Researcher: The target is integration host factor subunit beta, from Planctomycetota.

Target sequence: MHTVTKKELIDRIAESTGMKHVQVKKVVQGFLDAVIEELSRGNRLEFRDFGVFEVRQRKARTAQNPKTMEKVHVPAKRTVRFKAGRLMKQRLQPPEPPAPAEPPSAPAPEPPGGGMP

Starting minibinder: SAKAQVYFGLFAMLILAAGGVARARSPATKQRIRRLLQEAFAEAEAEPTPENVRRLVRRFFREMMRALEEDRQ

Predicted complex (target, then binder):
């Protein structure tokens, strides 16, 4: 198992796009900071097919330490939840074995004279 | 926020460009996409507003898709 770091992602994007490493780093960091900022404002971030980031809040409550019988204040907490979208869920599955002899997408007539649109 | 929208747009162009370069068949098309990206980023840096970045994302996507279509022909 290999951990892919932010640095490694930046290097890959810079190589693929031809952008300078410093510019890519600025944009990637700015994107991550923007995600944090929107979530800290209580906003929900939806990236179609990728997933959704949202903030959940646990209410403040009073709990009791069962050993001491003391009442303990548990303050409200905010946590981040990510729900994977359809594309991500689909790609996380192992590839299915190929169906035997799966034809190319329906031999739509490349119309040698069929005239089918 | 305005700042968030700018970075979301810039990031989107990076990811789109990486995908487009991966799909391009010819080195010339790869370089065309890279050049389009650099031009869009220069314009975004000159005016880093959500409205301008949104315009630049649309233009970049359109021009990249055109380049990829021509590459297939």
């Amino acid at each position: 198992m290999h951990t892919v770091t932010k640095k490694e992602l930046i290097d890959r994007i810079a190589e693929s796009t031809g952008m300078k490493h410093v510019q890519v780093k600025k944009v990637v960091q700015g994107f991550l900071d923007a995600v944090i900022e929107e979530l800290s404002r209580g906003n929900r971030l939806e990236f179609r097919d990728f997933g959704v980031f949202e903030v959940r809040q646990r209410k403040a409550r009073t709990a009791q330490n069962p050993k001491t019988m003391e009442k303990v204040h548990v303050p409200a907490k905010r946590t981040v939840r990510f729900k994977a979208g359809r594309l991500m869920k689909q790609r996380l599955q192992p590839p299915e074995p190929p169906a035997p002899a799966e034809p190319p997408s329906a031999p739509a007539p490349e119309p040698p004279g069929g005239g089918m649109p | 926020s305005a700042k968030a929208q700018v970075y979301f747009g810039l990031f989107a162009m990076l990811i789109l460009a990486a995908g487009g370069v991966a799909r391009a068949r010819s080195p010339a098309t790869k370089q065309r996409i890279r050049r389009l990206l650099q031009e869009a980023f220069a314009e975004a840096e000159a005016e880093p507003t959500p409205e301008n970045v949104r315009r630049l994302v649309r233009r970049f996507f359109r021009e990249m898709m055109r380049a990829l279509e021509e590459d297939r022909q």

Modeller: Every structure and every verdict on binding here comes from computation rather than experiment.

Researcher: The first mutant changes the binder's isoleucine 15 to methionine and alanine 18 to methionine, both in helix 1. Ile15 only grazes the target's Ile13, and Ala18 its Ser16 and Thr17. Is the pair harmful or helpful?

Modeller: Helpful, the predictions suggest. Both methionines settle against the target's Ile13. As the binder repositions, its Phe8 gains the target's Val35 and its Leu14 loses Val24. Long, flexible side chains probably cover the nonpolar Ile13 better, though neither edit can be credited alone. This becomes the template, the design that further edits build on.

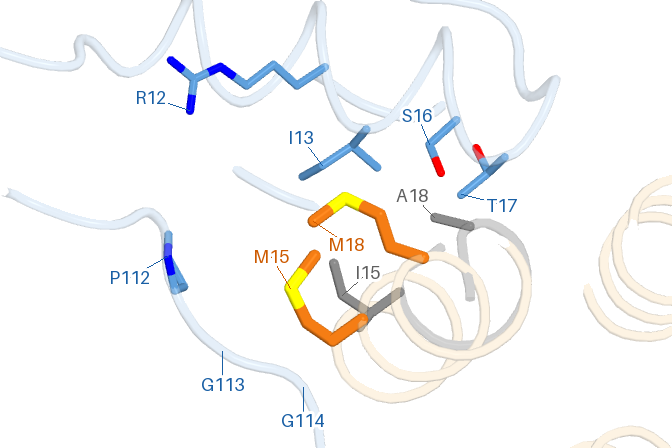
Isoleucine 15 to methionine and alanine 18 to methionine near the target's Ile13, Ser16 and Thr17, with old side chains gray, new ones orange and target residues blue. The close-ups each come from a single predicted structure, whose polar contacts are dashed; a bond that most other predictions lack is treated as absent in the text.

Researcher: Next come tyrosine 7 to alanine and arginine 23 to isoleucine, in helix 1. Tyr7 lies against the target's Val27 and Gly30, while Arg23 has no lasting contact. Does this mutant bind less or more avidly than the template?

Modeller: Far less avidly, as modelled. Ala7 keeps Gly30 but loses Val27, and Ile23 stays off the target. Losing a broad ring over the target's helix is the likelier cause, but the edits are not separated.

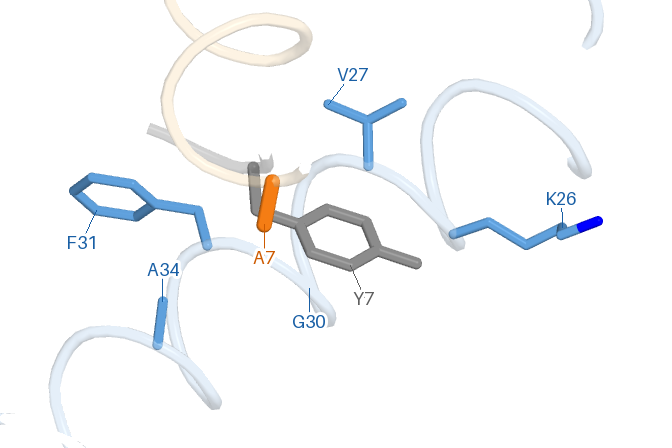
Tyrosine 7 to alanine, with the target's Val27 and Gly30.

Researcher: Imagine phenylalanine 8 to tyrosine with arginine 34 to phenylalanine. Phe8 meets the target's Phe31, Ala34, Val35, Glu38 and Leu45. Arg34, in helix 2, hydrogen-bonds to the target's Ser16 backbone and rests on Thr17. How would affinity compare?

Modeller: Predicted affinity is far lower, and the binder cannot be placed reliably. Tyrosine may push a hydroxyl into a mostly oily patch, and a phenylalanine side chain cannot make Arg34's hydrogen bond. Either could be responsible.

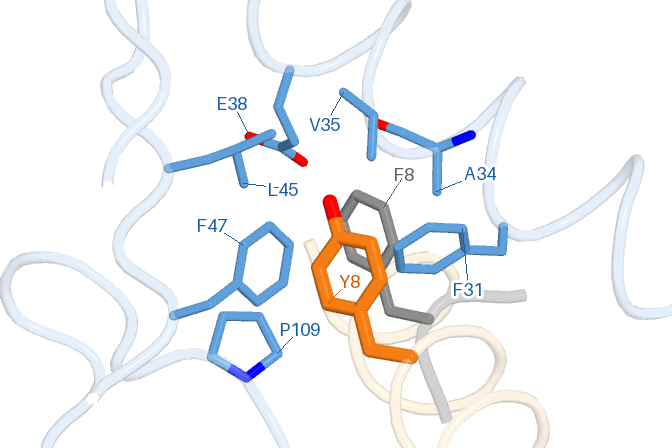
Phenylalanine 8 to tyrosine, with the target's Phe31, Ala34, Val35, Glu38 and Leu45.

Researcher: Met65, in the binder's helix 3, makes no regular contact with the target. Is methionine 65 to leucine harmful or helpful?

Modeller: Neither, by prediction. The binder moves, but Leu65 also stays clear of the target. Exchanging similar nonpolar residues away from the interface plausibly matters little, and the template stays.

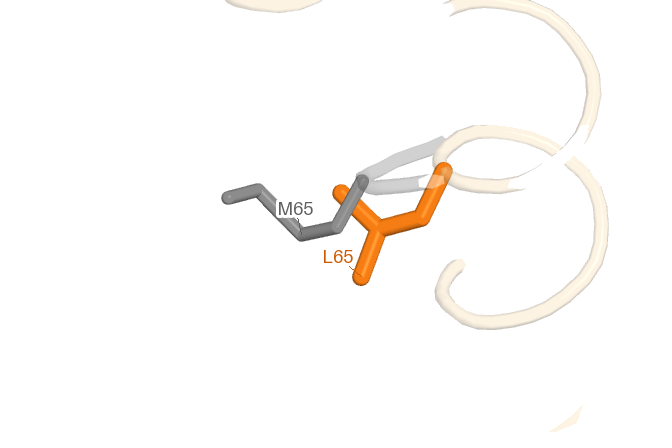
Methionine 65 to leucine, with no target residue near enough to draw.

Researcher: Take glutamine 38 to asparagine with arginine 72 to isoleucine. Gln38, in helix 2, brushes the target's Gly18 and Met19, while Arg72, in helix 3, holds no contact. Less avid binding, or more?

Modeller: About equally avid, in the model. Asn38 just reaches Met19, Ile72 remains unengaged, and the binder's Leu14 picks up Met19. Both edited sites seem peripheral, and neither edit is kept.

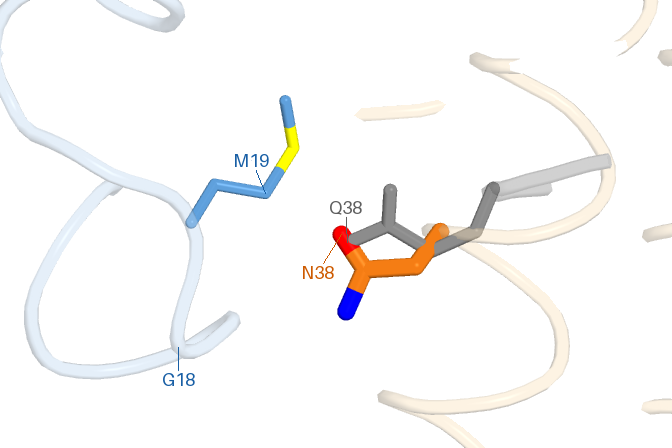
Glutamine 38 to asparagine, with the target's Gly18 and Met19.

Researcher: Suppose the only edit is phenylalanine 11 to tryptophan, in helix 1, where Phe11 sits against the target's Phe31. What happens to affinity?

Modeller: It is predicted to fall. Trp11 keeps Phe31 and adds the target's Ile13, Val28 and Pro112, but the binder sits differently. The larger ring may disturb the surrounding fit, so touching more residues need not help.

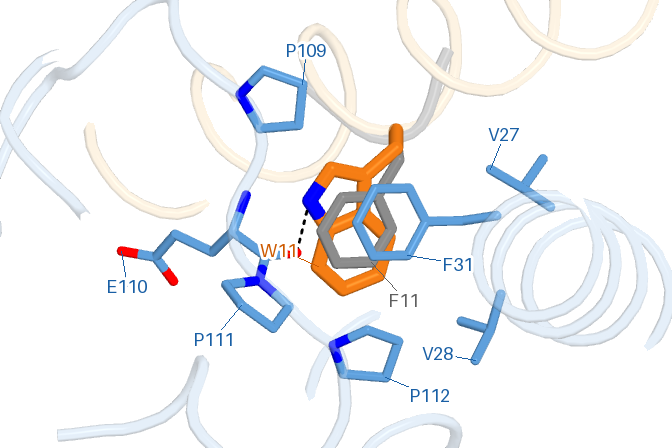
Phenylalanine 11 to tryptophan, with the target's Val28, Phe31 and Pro112.

Researcher: Arg34 supplies that hydrogen bond to the target's Ser16 and the contact with Thr17. Does arginine 34 to tyrosine, alone, harm or help?

Modeller: It does great harm to predicted binding. Tyr34 lies against the target's Thr17 and Gly18, but the hydrogen bond is gone and the binder shifts. Arginine's reach and hydrogen-bond donors probably suit the exposed backbone at the end of this target helix in a way a rigid ring cannot.

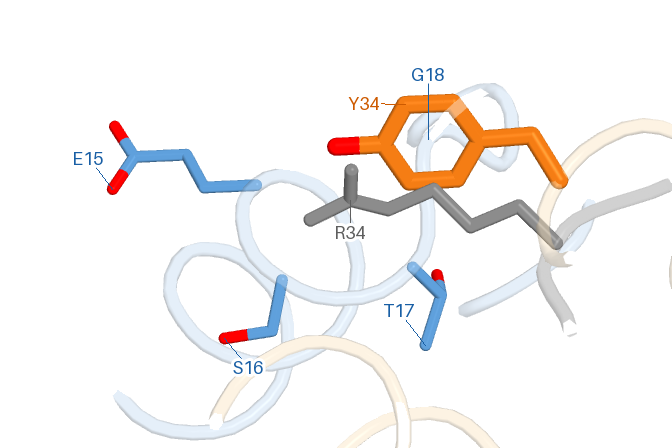
Arginine 34 to tyrosine, with the target's Ser16, Thr17 and Gly18.

Researcher: Now leucine 14 to phenylalanine with arginine 34 to methionine. Leu14, in helix 1, nestles against the target's Ile13 and Val27, and Arg34 holds Ser16 and Thr17. Does the mutant bind less or more avidly?

Modeller: Much less avidly, by computation, with no trustworthy arrangement of the complex. Methionine has length but lacks arginine's donors, which fits the earlier losses at 34. Phe14 might also crowd its site, but this pair cannot establish that.

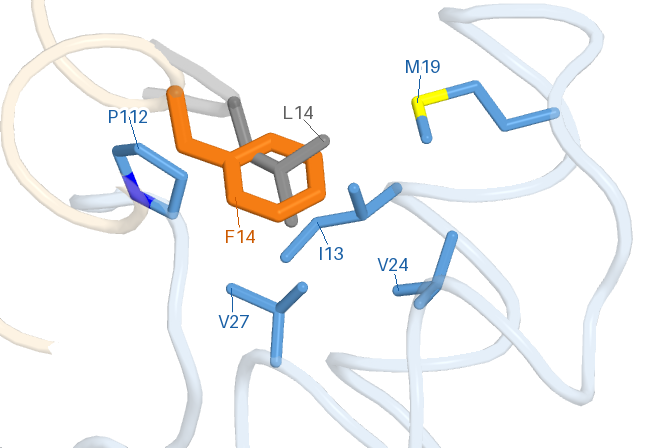
Leucine 14 to phenylalanine, with the target's Ile13, Met19, Val24 and Val27.

Researcher: Imagine just leucine 14 to alanine, at that same contact with Ile13 and Val27. How does affinity compare with the template's?

Modeller: Expected affinity is far lower. Ala14 merely skims the target's Ile13, Thr17 and Met19. The displaced binder finds other contacts, including the target's Pro104 and Pro107, without making up the loss. A methyl group is probably too small to fill leucine's hydrophobic space.

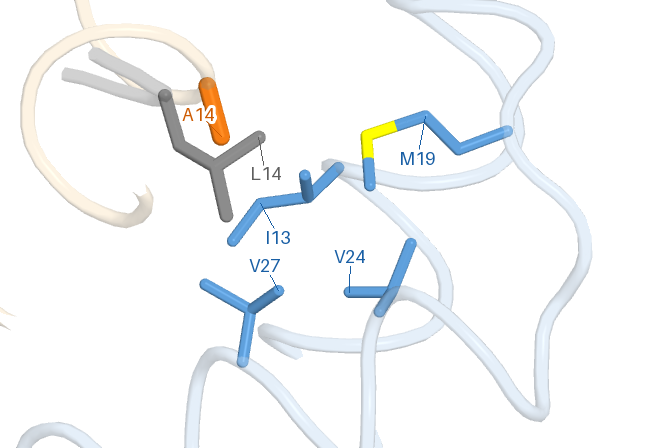
Leucine 14 to alanine, with the target's Ile13, Met19, Val24 and Val27.

Researcher: Ala42, in the binder's helix 2, has no consistent target contact. Is alanine 42 to arginine harmful or helpful?

Modeller: Neither, the model suggests. Arg42 finds no partner on the target, although the binder's placement changes. The added charge presumably stays in solvent, and the edit is not kept.

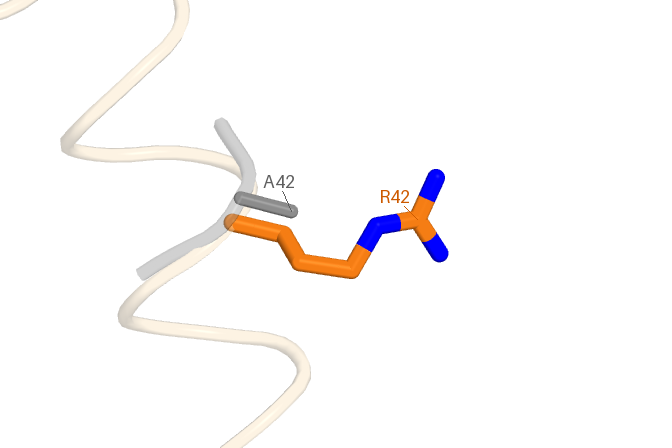
Alanine 42 to arginine, with no target residue in range.

Researcher: What about leucine 14 to proline with glutamine 38 to leucine? Leu14 meets the target's Ile13 and Val27, and Gln38 lightly touches Gly18 and Met19. Less avid or more?

Modeller: Far less avid, as predicted. Both new residues contact Met19, but position 14 loses Ile13 and Val27, and the binder's Tyr7 also slips off Val27. Proline removes bulk and tends to distort a helix, making it the main suspect, though Leu38 may contribute.

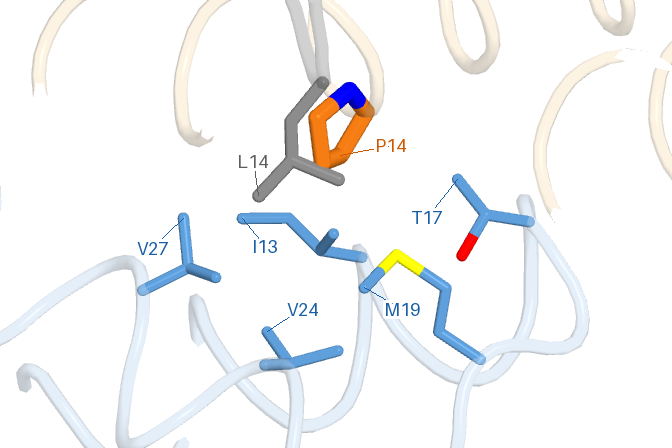
Leucine 14 to proline, with the target's Ile13, Met19 and Val27.

Researcher: Suppose the sole edit is leucine 14 to serine, again beside the target's Ile13 and Val27. Where does affinity land?

Modeller: Far below the template's, by prediction, and no dependable binding position emerges. A small polar residue probably suits this greasy spot poorly. Together with the other substitutions, this suggests the site needs leucine's size and shape as well as its hydrophobicity.

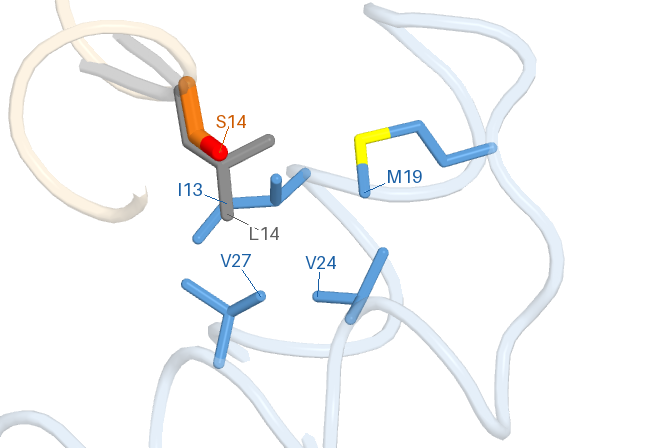
Leucine 14 to serine, with the target's Ile13, Met19, Val24 and Val27.

Researcher: Phe61, in the binder's helix 3, has no persistent contact with the target. Is phenylalanine 61 to arginine harmful or helpful?

Modeller: Helpful, according to the predictions. The binder settles differently, yet Arg61 has no persistent contact either, so the contacts do not explain the gain. This mutant becomes the template, carrying Met15, Met18 and Arg61.

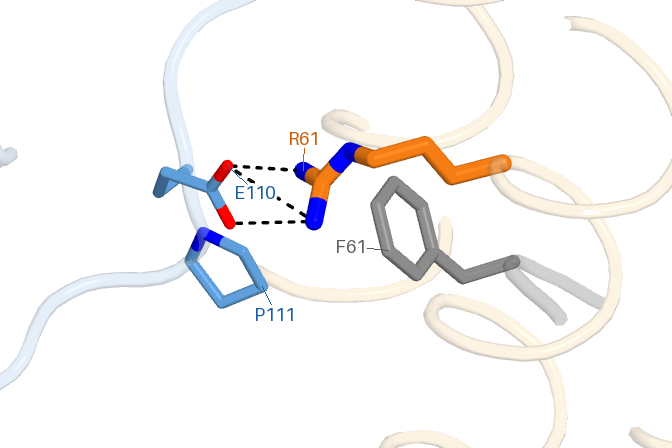
Phenylalanine 61 to arginine, with the target's Glu110 and Pro111.

Researcher: Next are alanine 17 to glutamate and arginine 72 to methionine. Ala17, in helix 1, grazes the target's Thr17, and Arg72 is unengaged. Does this bind less or more avidly than the new template?

Modeller: Much less avidly, in the model. Glu17 presses against Thr17, Met72 stays off the target, and the binder moves. A charged group at this close approach may be costly to shield from water. Position 72 tolerated isoleucine in an earlier pair, which points toward Glu17 without proving it.

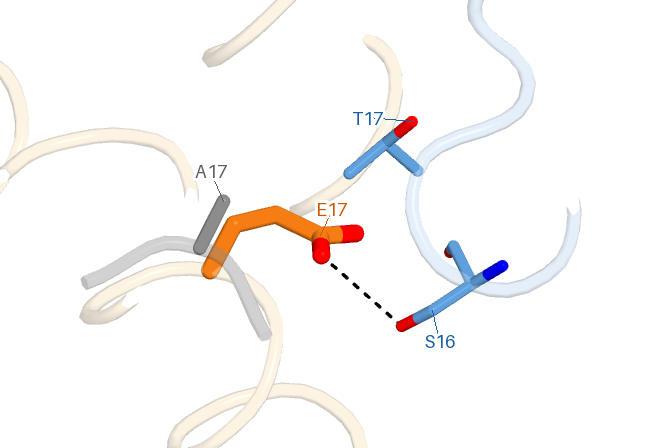
Alanine 17 to glutamate, with the target's Ser16 and Thr17.

Researcher: Imagine arginine 54 to glutamate, in helix 3. Arg54 makes only glancing contact with the target's last residue, Pro117. How would affinity compare?

Modeller: Computed affinity is roughly unchanged. Glu54 loses that contact, which was probably worth little on such a flexible-looking tail. The template stays.

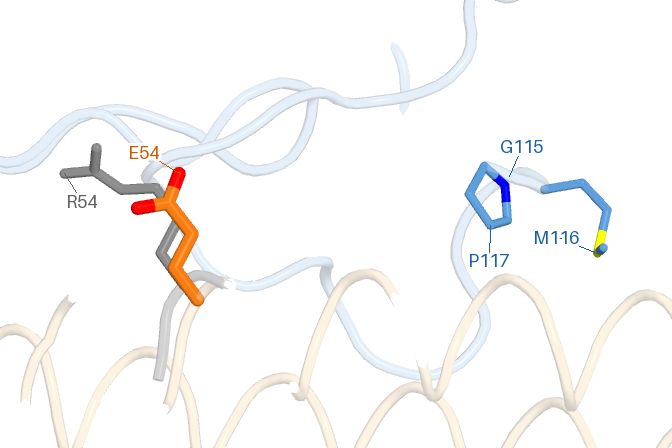
Arginine 54 to glutamate, with the target's Gly115, Met116 and Pro117.

Researcher: Leu37, in helix 2, leans on the target's Thr17 and Met19. Does leucine 37 to isoleucine harm or help?

Modeller: Neither, as modelled. Ile37 keeps Met19 and loses Thr17, while the binder's Leu14 gains Met19 and its Gln38 hydrogen-bonds to the target's Gly18 backbone. These changes may offset each other, and the template keeps leucine.

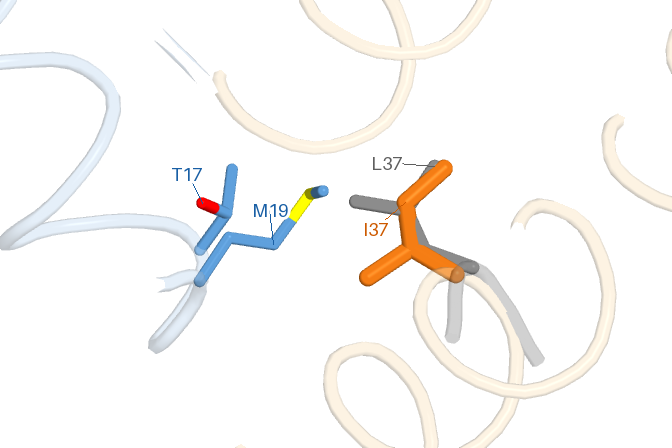
Leucine 37 to isoleucine, with the target's Thr17 and Met19.

Researcher: Consider methionine 65 to leucine again, now with Arg61 present. Met65 is still off the interface. Less avid or more?

Modeller: Equally avid, near enough, by prediction. Leu65 stays off the target. The binder's Ser1 gains a hydrogen bond to the target's Glu38, with no evident benefit, and the edit is not kept.

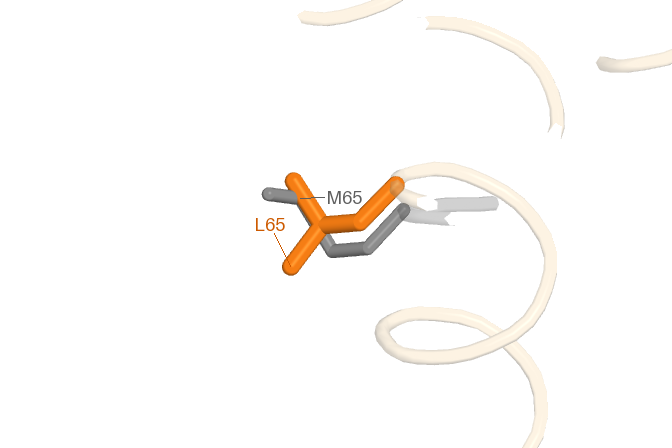
Methionine 65 to leucine, with no target residue close enough to show.

Researcher: And imagine alanine 42 to arginine on this template, where Ala42 likewise lacks a target contact. How does affinity compare?

Modeller: Predicted affinity is comparable. Arg42 again engages nothing on the target, presumably pointing into solvent, so the template stands.

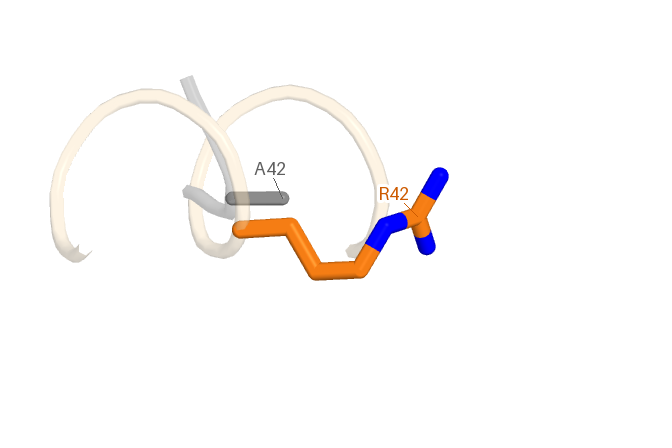
Alanine 42 to arginine, with no target residue nearby to draw.

Researcher: Which design comes out best overall?

Modeller: The one with isoleucine 15 to methionine, alanine 18 to methionine and phenylalanine 61 to arginine. It is predicted to bind far better than the start, with a confidently modelled interface.

Final sequence: SAKAQVYFGLFAMLMLAMGGVARARSPATKQRIRRLLQEAFAEAEAEPTPENVRRLVRRFRREMMRALEEDRQ

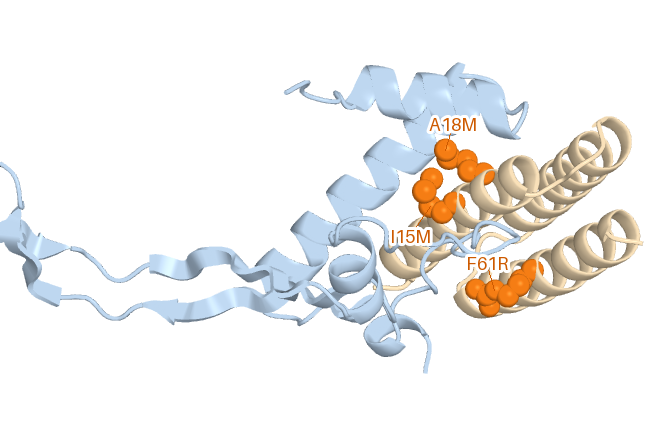
The whole final complex, with the target pale blue, the binder pale orange and side chains that differ from the start as orange spheres.

Researcher: What does this target want from a binder?

Modeller: The predictions favor a closely fitted nonpolar face on helix 1. That means leucine at 14 against the target's Ile13 and Val27, phenylalanine at 11 against Phe31, and the methionine pair at 15 and 18 over Ile13. Paired edits also suggest keeping Tyr7 over the target's Val27 and Gly30, and Phe8 against its Phe31, Ala34 and Leu45.

On helix 2, they favor arginine at 34 to bond with the target's Ser16 backbone, and leucine or isoleucine at 37 against Met19. The binder's Leu10 and Phe41 also cover the target's Val27, but are not varied here. Arginine is preferred to phenylalanine at 61 for unclear reasons, while the edits at 42, 54 and 65 make little difference.

The predictions argue against small or polar residues at 14, tryptophan at 11 and giving up the hydrogen bond at 34. Less certainly, they also disfavor proline or phenylalanine at 14 and glutamate at 17.